The starting design is an 83-residue minibinder, modelled against a macro domain-containing protein from the Microgenomates group.

Target: MKGDLTRTASVDAIVTLINSEGAWFGGVDGAIQRVAGGQYHAQAGEVLNSKGLRNGQVVVAKGNRGNHRGSFDDVIFVVDDLKSPLGELVYTACKTAKREGYGSIAFPLMRTGVMLGAVEPDVKAVVKEMRKGFDRFTAEGQTDMEIYVVVYAEPEAVKMLSASMKLIES

Starting binder: SPDDDEPLPHPTVVLYISPGGDPAVFIIPSRRAEELFQELIALLRRLRRSRDPAERARLKAEIRAVLREMRARGGVEGANLLD

Here is the predicted structure of the unmutated complex.
Amino acid sequence: MKGDLTRTASVDAIVTLINSEGAWFGGVDGAIQRVAGGQYHAQAGEVLNSKGLRNGQVVVAKGNRGNHRGSFDDVIFVVDDLKSPLGELVYTACKTAKREGYGSIAFPLMRTGVMLGAVEPDVKAVVKEMRKGFDRFTAEGQTDMEIYVVVYAEPEAVKMLSASMKLIES
Amino acid sequence: SPDDDEPLPHPTVVLYISPGGDPAVFIIPSRRAEELFQELIALLRRLRRSRDPAERARLKAEIRAVLREMRARGGVEGANLLD
């Protein structure tokens, strides 16, 4: 069963990764297309065809939650050719979201599907890098933006991910 | 009622980073917990927008009640992922 990032938190935008050829490898992109059809990925495709895509680039694909089954308006595509630490991509996504004026964004647990091991060696390293990106973003100024990281798994994968994450009381 | 609650096939884990920077972790093991989480988020957004002390107090009480119900269903763990 695919994750429900598209409906769990009701956010202004969700974040996903594509490469510079416009290809995607995560279940999040499939979930987006299931609730919204191809409308967001077509926008990334138009940028690819007219200008090209480069590692670290962001494409903001506009939409309206009233026109599909997901609980989000826009999609933030971060172009990831596996050349940068994940924390830099997370930071870039957060900065883009702030510039767009979003009040809320949601991330999947990035690079954990077929890409796991390509840059960050395991889930613990992925979580650590995502933390770096969020910490960098929050340290640069206060924001009123809500940030969610939504993790879906089979029961076994939930155990693995929970064991890899540090949990602290606030 | 907790007895009417349907388990989700795959629990959802949500890390929430509030605008004030106080992260929280939610475990959403059931359909009712998911509904309560969504209600919680709506209340938090209303609280953030409110400048009326009486409304803020009422919203805080509602938020505490929702959190109690989520905890009763196993839907909250008191730690965060980002430290």

The binder's first strand pairs with a target strand, its Val13, Leu15 and Ile17 making backbone hydrogen bonds to the target's Val151, Val149 and Ile147. The binder's first helix lies alongside, touching the target's Tyr148, Glu146 and the loop from Arg7 to Ser10. Every structure and binding outcome here is predicted, not measured. Each round mutates the baseline, the best design so far.

## Round 1: V14L

Problem: The binder's Val14, in the paired strand, rests on the target's Tyr148 and Val150. What does V14L do?

Solution: Computed binding goes down. Leu14 touches the target's Leu161 and takes over the backbone bond to Val149 as the pose shifts. The strand seems to slip out of register, perhaps because leucine fits this spot less well than valine.

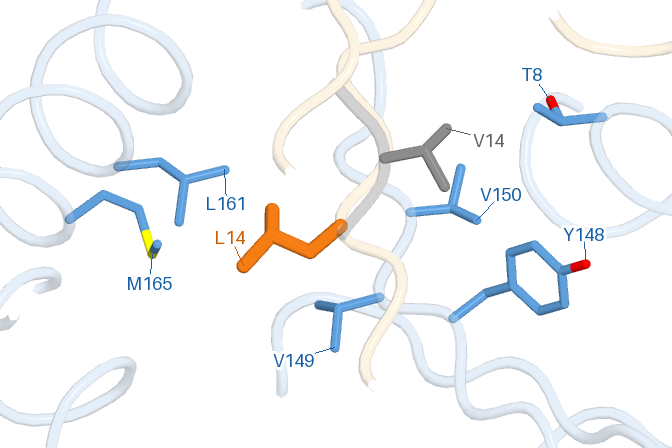
V14L near the target's Tyr148, Val150 and Leu161, with the old side chain gray, the new one orange and target residues blue. Each close-up shows one of several predicted models, with close polar atoms joined by dashes; only those that persist from model to model count as bonds in the text.

## Round 2: V14D, R45Y

Problem: The binder's Val14 touches the target's Tyr148 and Val150. Its helix residue Arg45 forms a salt bridge with the target's Glu146 and hydrogen-bonds to the Ser10 backbone. What follows from V14D with R45Y?

Solution: Computed binding goes down sharply, and no reliable pose emerges. A charge on a nonpolar patch and a lost salt bridge are both plausible causes.

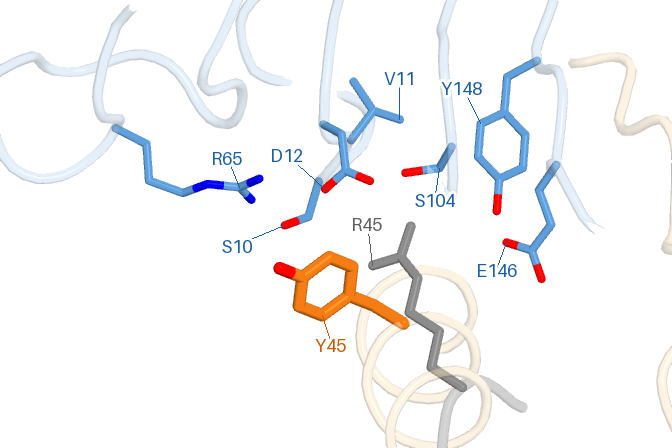
R45Y near the target's Ser10, Glu146 and Tyr148.

## Round 3: R45M

Problem: What if R45M alone replaces the binder arginine that links the target's Glu146 and Ser10?

Solution: The result is a large drop in computed binding, with no dependable placement. Methionine is long but uncharged and donates no side-chain hydrogen bond, suggesting that length is not enough.

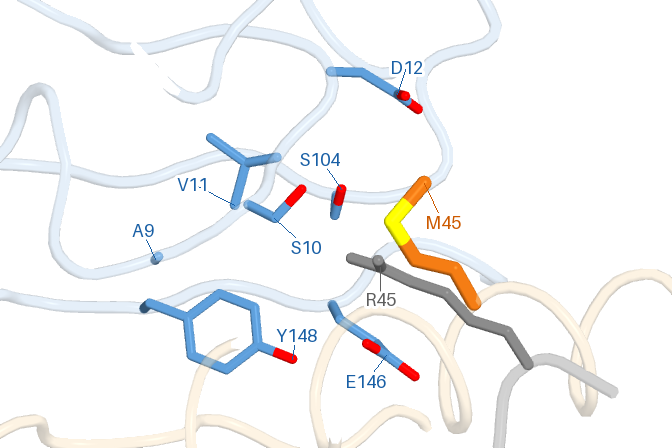
R45M near the target's Ser10 and Glu146.

## Round 4: D83N

Problem: The binder's last residue, Asp83, has no lasting target contact. Does D83N matter?

Solution: Computed binding stays about level, and the baseline stands. Asn83 makes no steady contact either, so this charge probably matters little.

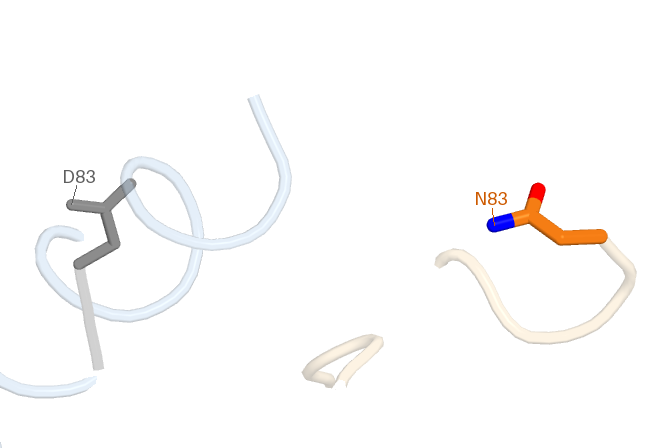
D83N, with the old binder laid onto the new pose and no target residue close enough to draw.

## Round 5: R45K

Problem: R45K keeps the positive charge on the binder residue facing the target's Glu146 and Ser10. How does it fare?

Solution: Computed binding goes down steeply. Lys45 still touches Glu146, but both the salt bridge and the Ser10 bond disappear. Arginine's longer reach and broad guanidinium group probably let it hold both partners, which neither lysine nor methionine reproduces.

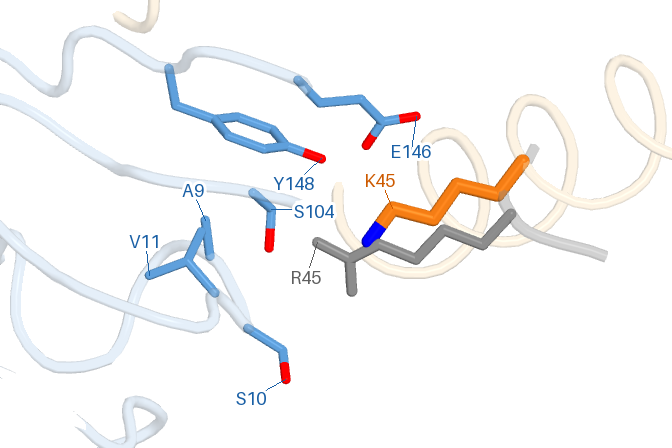
R45K near the target's Ser10 and Glu146.

## Round 6: R48M, G78D, N80F

Problem: The binder's helix residue Arg48 also forms a salt bridge with the target's Glu146, while its Gly78 and Asn80 have no steady target contacts. What do R48M, G78D and N80F do?

Solution: Together they send computed binding far down. Met48 only grazes Glu146, and the other two remain off the interface. The pose shifts, costing helix contacts with the target's Arg7 and Thr8. The lost salt bridge may contribute, but it is not tested alone.

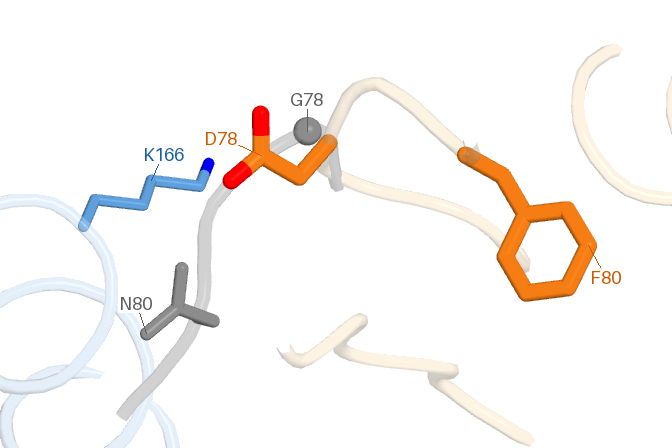
N80F and G78D, with the old binder laid onto the new pose and the target's Lys166 drawn.

## Round 7: H10K, Q38H, R48N

Problem: The binder's loop residue His10 touches the target's Ala153. In the binder's helix, Gln38 bonds to the target's Arg7 and Thr8 backbone, and Arg48 pairs with Glu146. What about H10K, Q38H and R48N?

Solution: Computed binding goes down a long way. Lys10 gains a salt bridge to the target's Glu154, but His38 holds only Thr8 and Asn48 loses touch. The losses along the helix may outweigh the new ion pair.

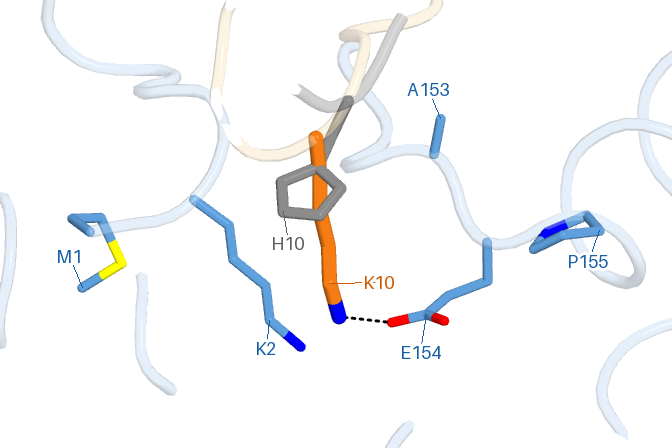
H10K near the target's Ala153 and Glu154.

## Round 8: D3E

Problem: Asp3, near the binder's N-terminus, makes no steady target contact. What does D3E bring?

Solution: Computed binding goes up, and D3E enters the baseline. Glu3 has no steady contact either, so the contacts leave this gain unexplained.

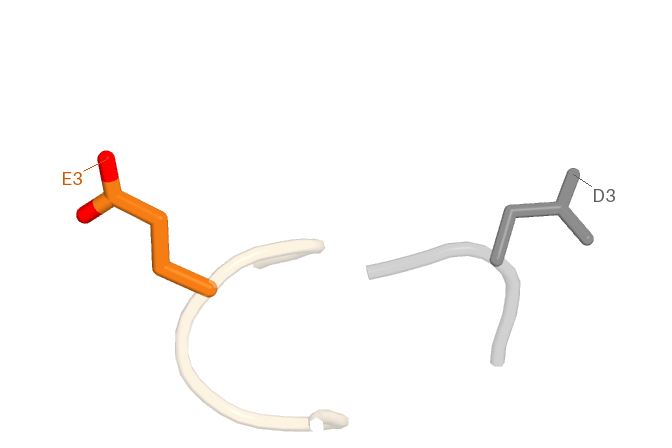
D3E, with the old binder laid onto the new pose and no target residue within drawing range.

## Round 9: Q38H

Problem: The binder's Gln38 bonds to the backbone of the target's Arg7 and Thr8. What does Q38H do alone?

Solution: Down goes computed binding. His38 keeps only the Thr8 bond, and the binder's Pro23 loses contact with the target's Met165. A flexible amide probably suits this loop better than a rigid ring.

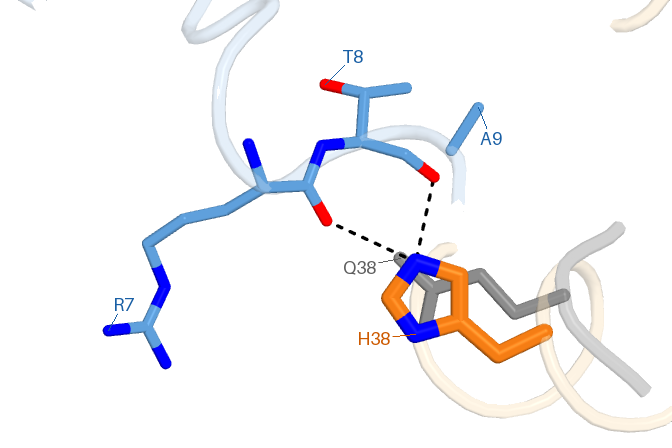
Q38H beside the target's Arg7, Thr8 and Ala9.

## Round 10: L8F, P23Q

Problem: The binder's Leu8 is in a loop without steady target contacts, and Pro23, in its second strand, rests on the target's Met165. How do L8F and P23Q fare?

Solution: With this pair computed binding goes up, and both join the baseline. Phe8 stays off the interface, while Gln23 hydrogen-bonds to the target's Arg131. The binder's Pro19 gains backbone bonding to the target's Thr143, though some contacts fade, including Arg48's packing on the target's Glu146. The new polar links may secure this end of the interface, but neither mutation can be credited alone.

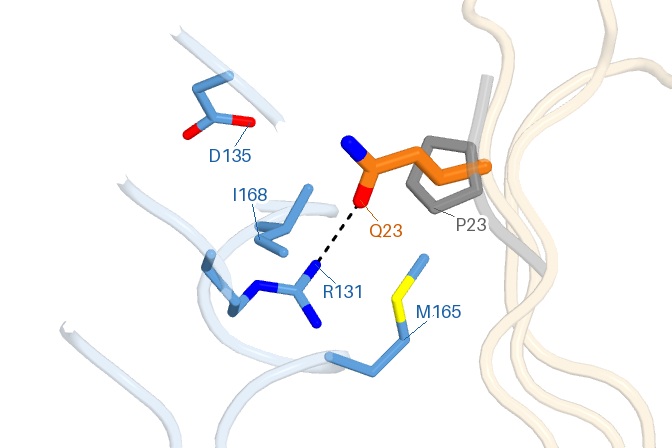
P23Q near the target's Arg131 and Met165.

## Round 11: F8E, Y16N, Q23H

Problem: The binder's Phe8 has no steady partner, its strand residue Tyr16 covers the target's Glu146 and Tyr148, and its Gln23 bonds to the target's Arg131. What follows from F8E, Y16N and Q23H?

Solution: Computed binding goes down heavily. On the target, Glu8 brushes Met1, Asn16 leaves Glu146 and bonds to the Ile147 backbone, and His23 trades Arg131 for Met165 and Ile168. The Thr143 bonds vanish too. Lost aromatic packing and lost polar links could both contribute.

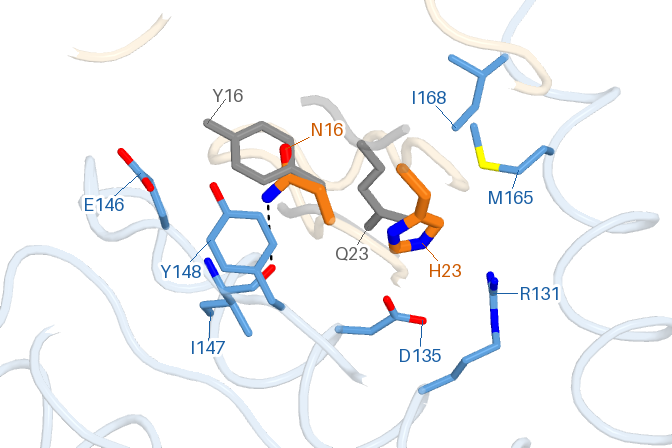
Y16N and Q23H near the target's Arg131, Glu146, Tyr148 and Met165.

## Round 12: F37Y

Problem: The binder's helix residue Phe37 lies against the target's Thr8 and Tyr148. What does F37Y change?

Solution: Computed binding holds roughly steady, and Phe37 stays. Tyr37 touches Thr8 but not Tyr148, and its hydroxyl finds no target partner. Either ring appears acceptable.

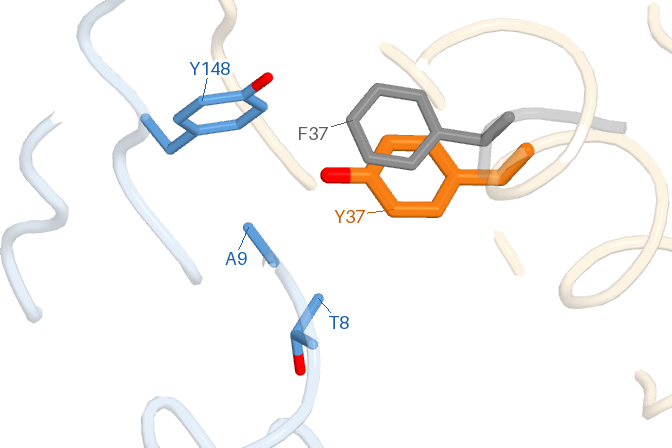
F37Y near the target's Thr8, Ala9 and Tyr148.

## Round 13: L15F, P19Y, Q23W

Problem: The binder's Leu15 pairs with the target's Val149, its Pro19 lies along the target's Thr143 to Glu146, and its Gln23 bonds to the target's Arg131. What do L15F, P19Y and Q23W do?

Solution: A large fall in computed binding follows. Phe15 spreads over the target's Val151, Leu161, Ser162 and Met165, and Trp23 also touches Met165. The hydrogen bonds to Thr143 and Arg131 are gone, however, and the added bulk apparently does not compensate.

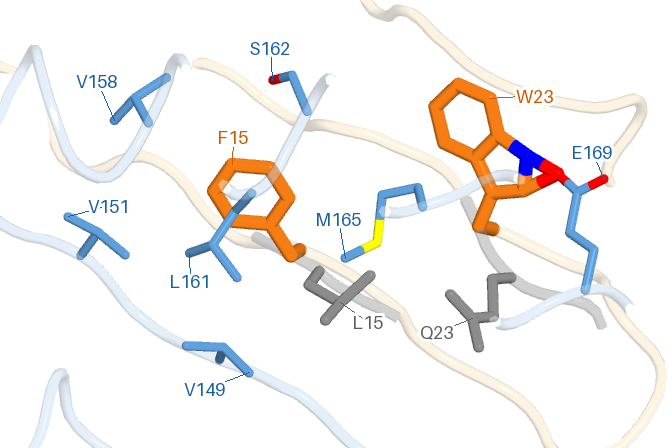
L15F and Q23W near the target's Val149, Leu161 and Met165.

## Round 14: I41L

Problem: The binder's helix residue Ile41 sits against the target's Tyr148. How does I41L compare?

Solution: There is little change in computed binding, so Ile41 remains. Leu41 touches the target's Ala9 as well as Tyr148, and the binder's Arg45 gains a bond to Tyr148. Both isomers seem to fill this space adequately.

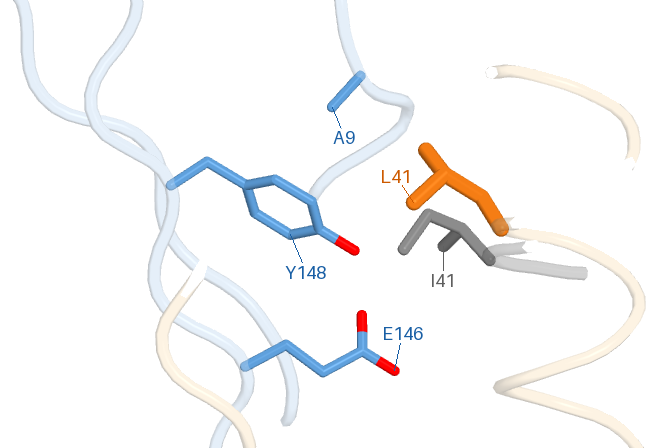
I41L near the target's Ala9, Glu146 and Tyr148.

## Round 15: H10F, T12I, V13S

Problem: Around the start of the binder's first strand, His10 touches the target's Ala153, Thr12 touches Gly3, and Val13 pairs with Val151 while contacting Val158. What about H10F, T12I and V13S?

Solution: Computed binding goes up, and all three pass into the baseline. On the target, Phe10 keeps Ala153, Ile12 adds Tyr152, and Ser13 retains the Val151 backbone bond but leaves Val158. The binder's helix also gains contacts with the target's Arg7, Thr8 and Ala9. Better nonpolar packing may help, though the individual contributions are unresolved.

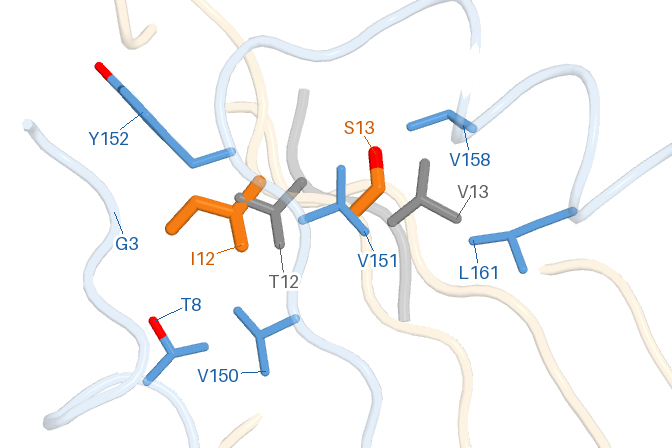
V13S and T12I near the target's Gly3, Val151, Tyr152 and Val158.

## Round 16: D5E

Problem: The binder's loop residue Asp5 has no lasting target contact. Does D5E matter?

Solution: Computed binding is essentially unchanged, and so is the baseline. Glu5 likewise finds no steady partner.

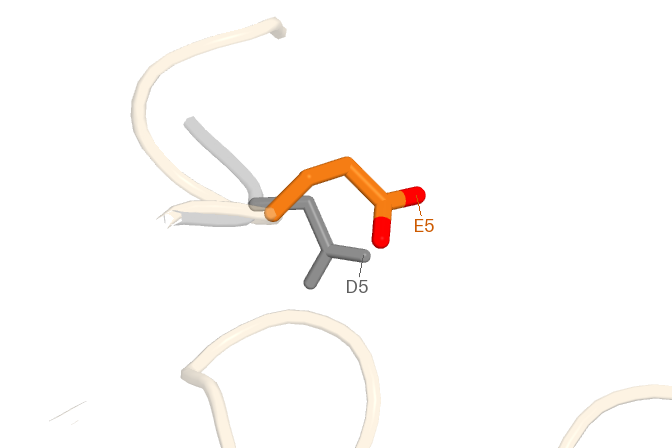
D5E, with no target residue near enough to draw.

## What this target wants

The best design comes from round 15 and carries D3E, L8F, H10F, T12I, V13S and P23Q. Its computed binding is far above the start's, and its interface is confidently predicted.

Final binder: SPEDDEPFPFPISVLYISPGGDQAVFIIPSRRAEELFQELIALLRRLRRSRDPAERARLKAEIRAVLREMRARGGVEGANLLD

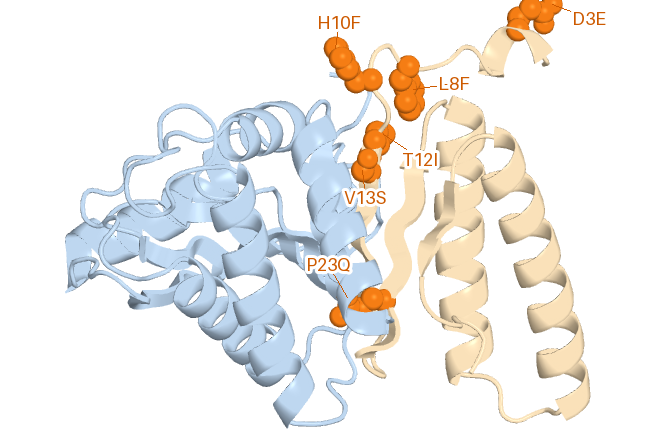
The final complex, with the target pale blue, the binder pale orange and the side chains that differ from the start as orange spheres.

The predictions favor a binder strand held in register with the target's Ile147 to Val151. In that strand, Val14 is preferred to leucine, Tyr16 covers the target's Glu146 and Tyr148, and Leu15 and Ile17 supply nonpolar packing.

On the binder's helix, they favor arginine at 45, linking the target's Glu146 and Ser10, and glutamine at 38, facing the target's Arg7 and Thr8 backbone. Binder position 37 accepts phenylalanine or tyrosine, and 41 accepts isoleucine or leucine.

At the edges, the favored design has nonpolar Phe10 and Ile12 by the target's Ala153 and Tyr152, and uses Pro19 and Gln23 to hydrogen-bond to the target's Thr143 and Arg131. That evidence comes from grouped mutations and is less certain, as is the case for keeping the binder's Arg48.

The predictions argue against replacing the binder's Arg45, even with lysine, against disturbing the strand register, and against trading hydrogen bonds for bulky rings.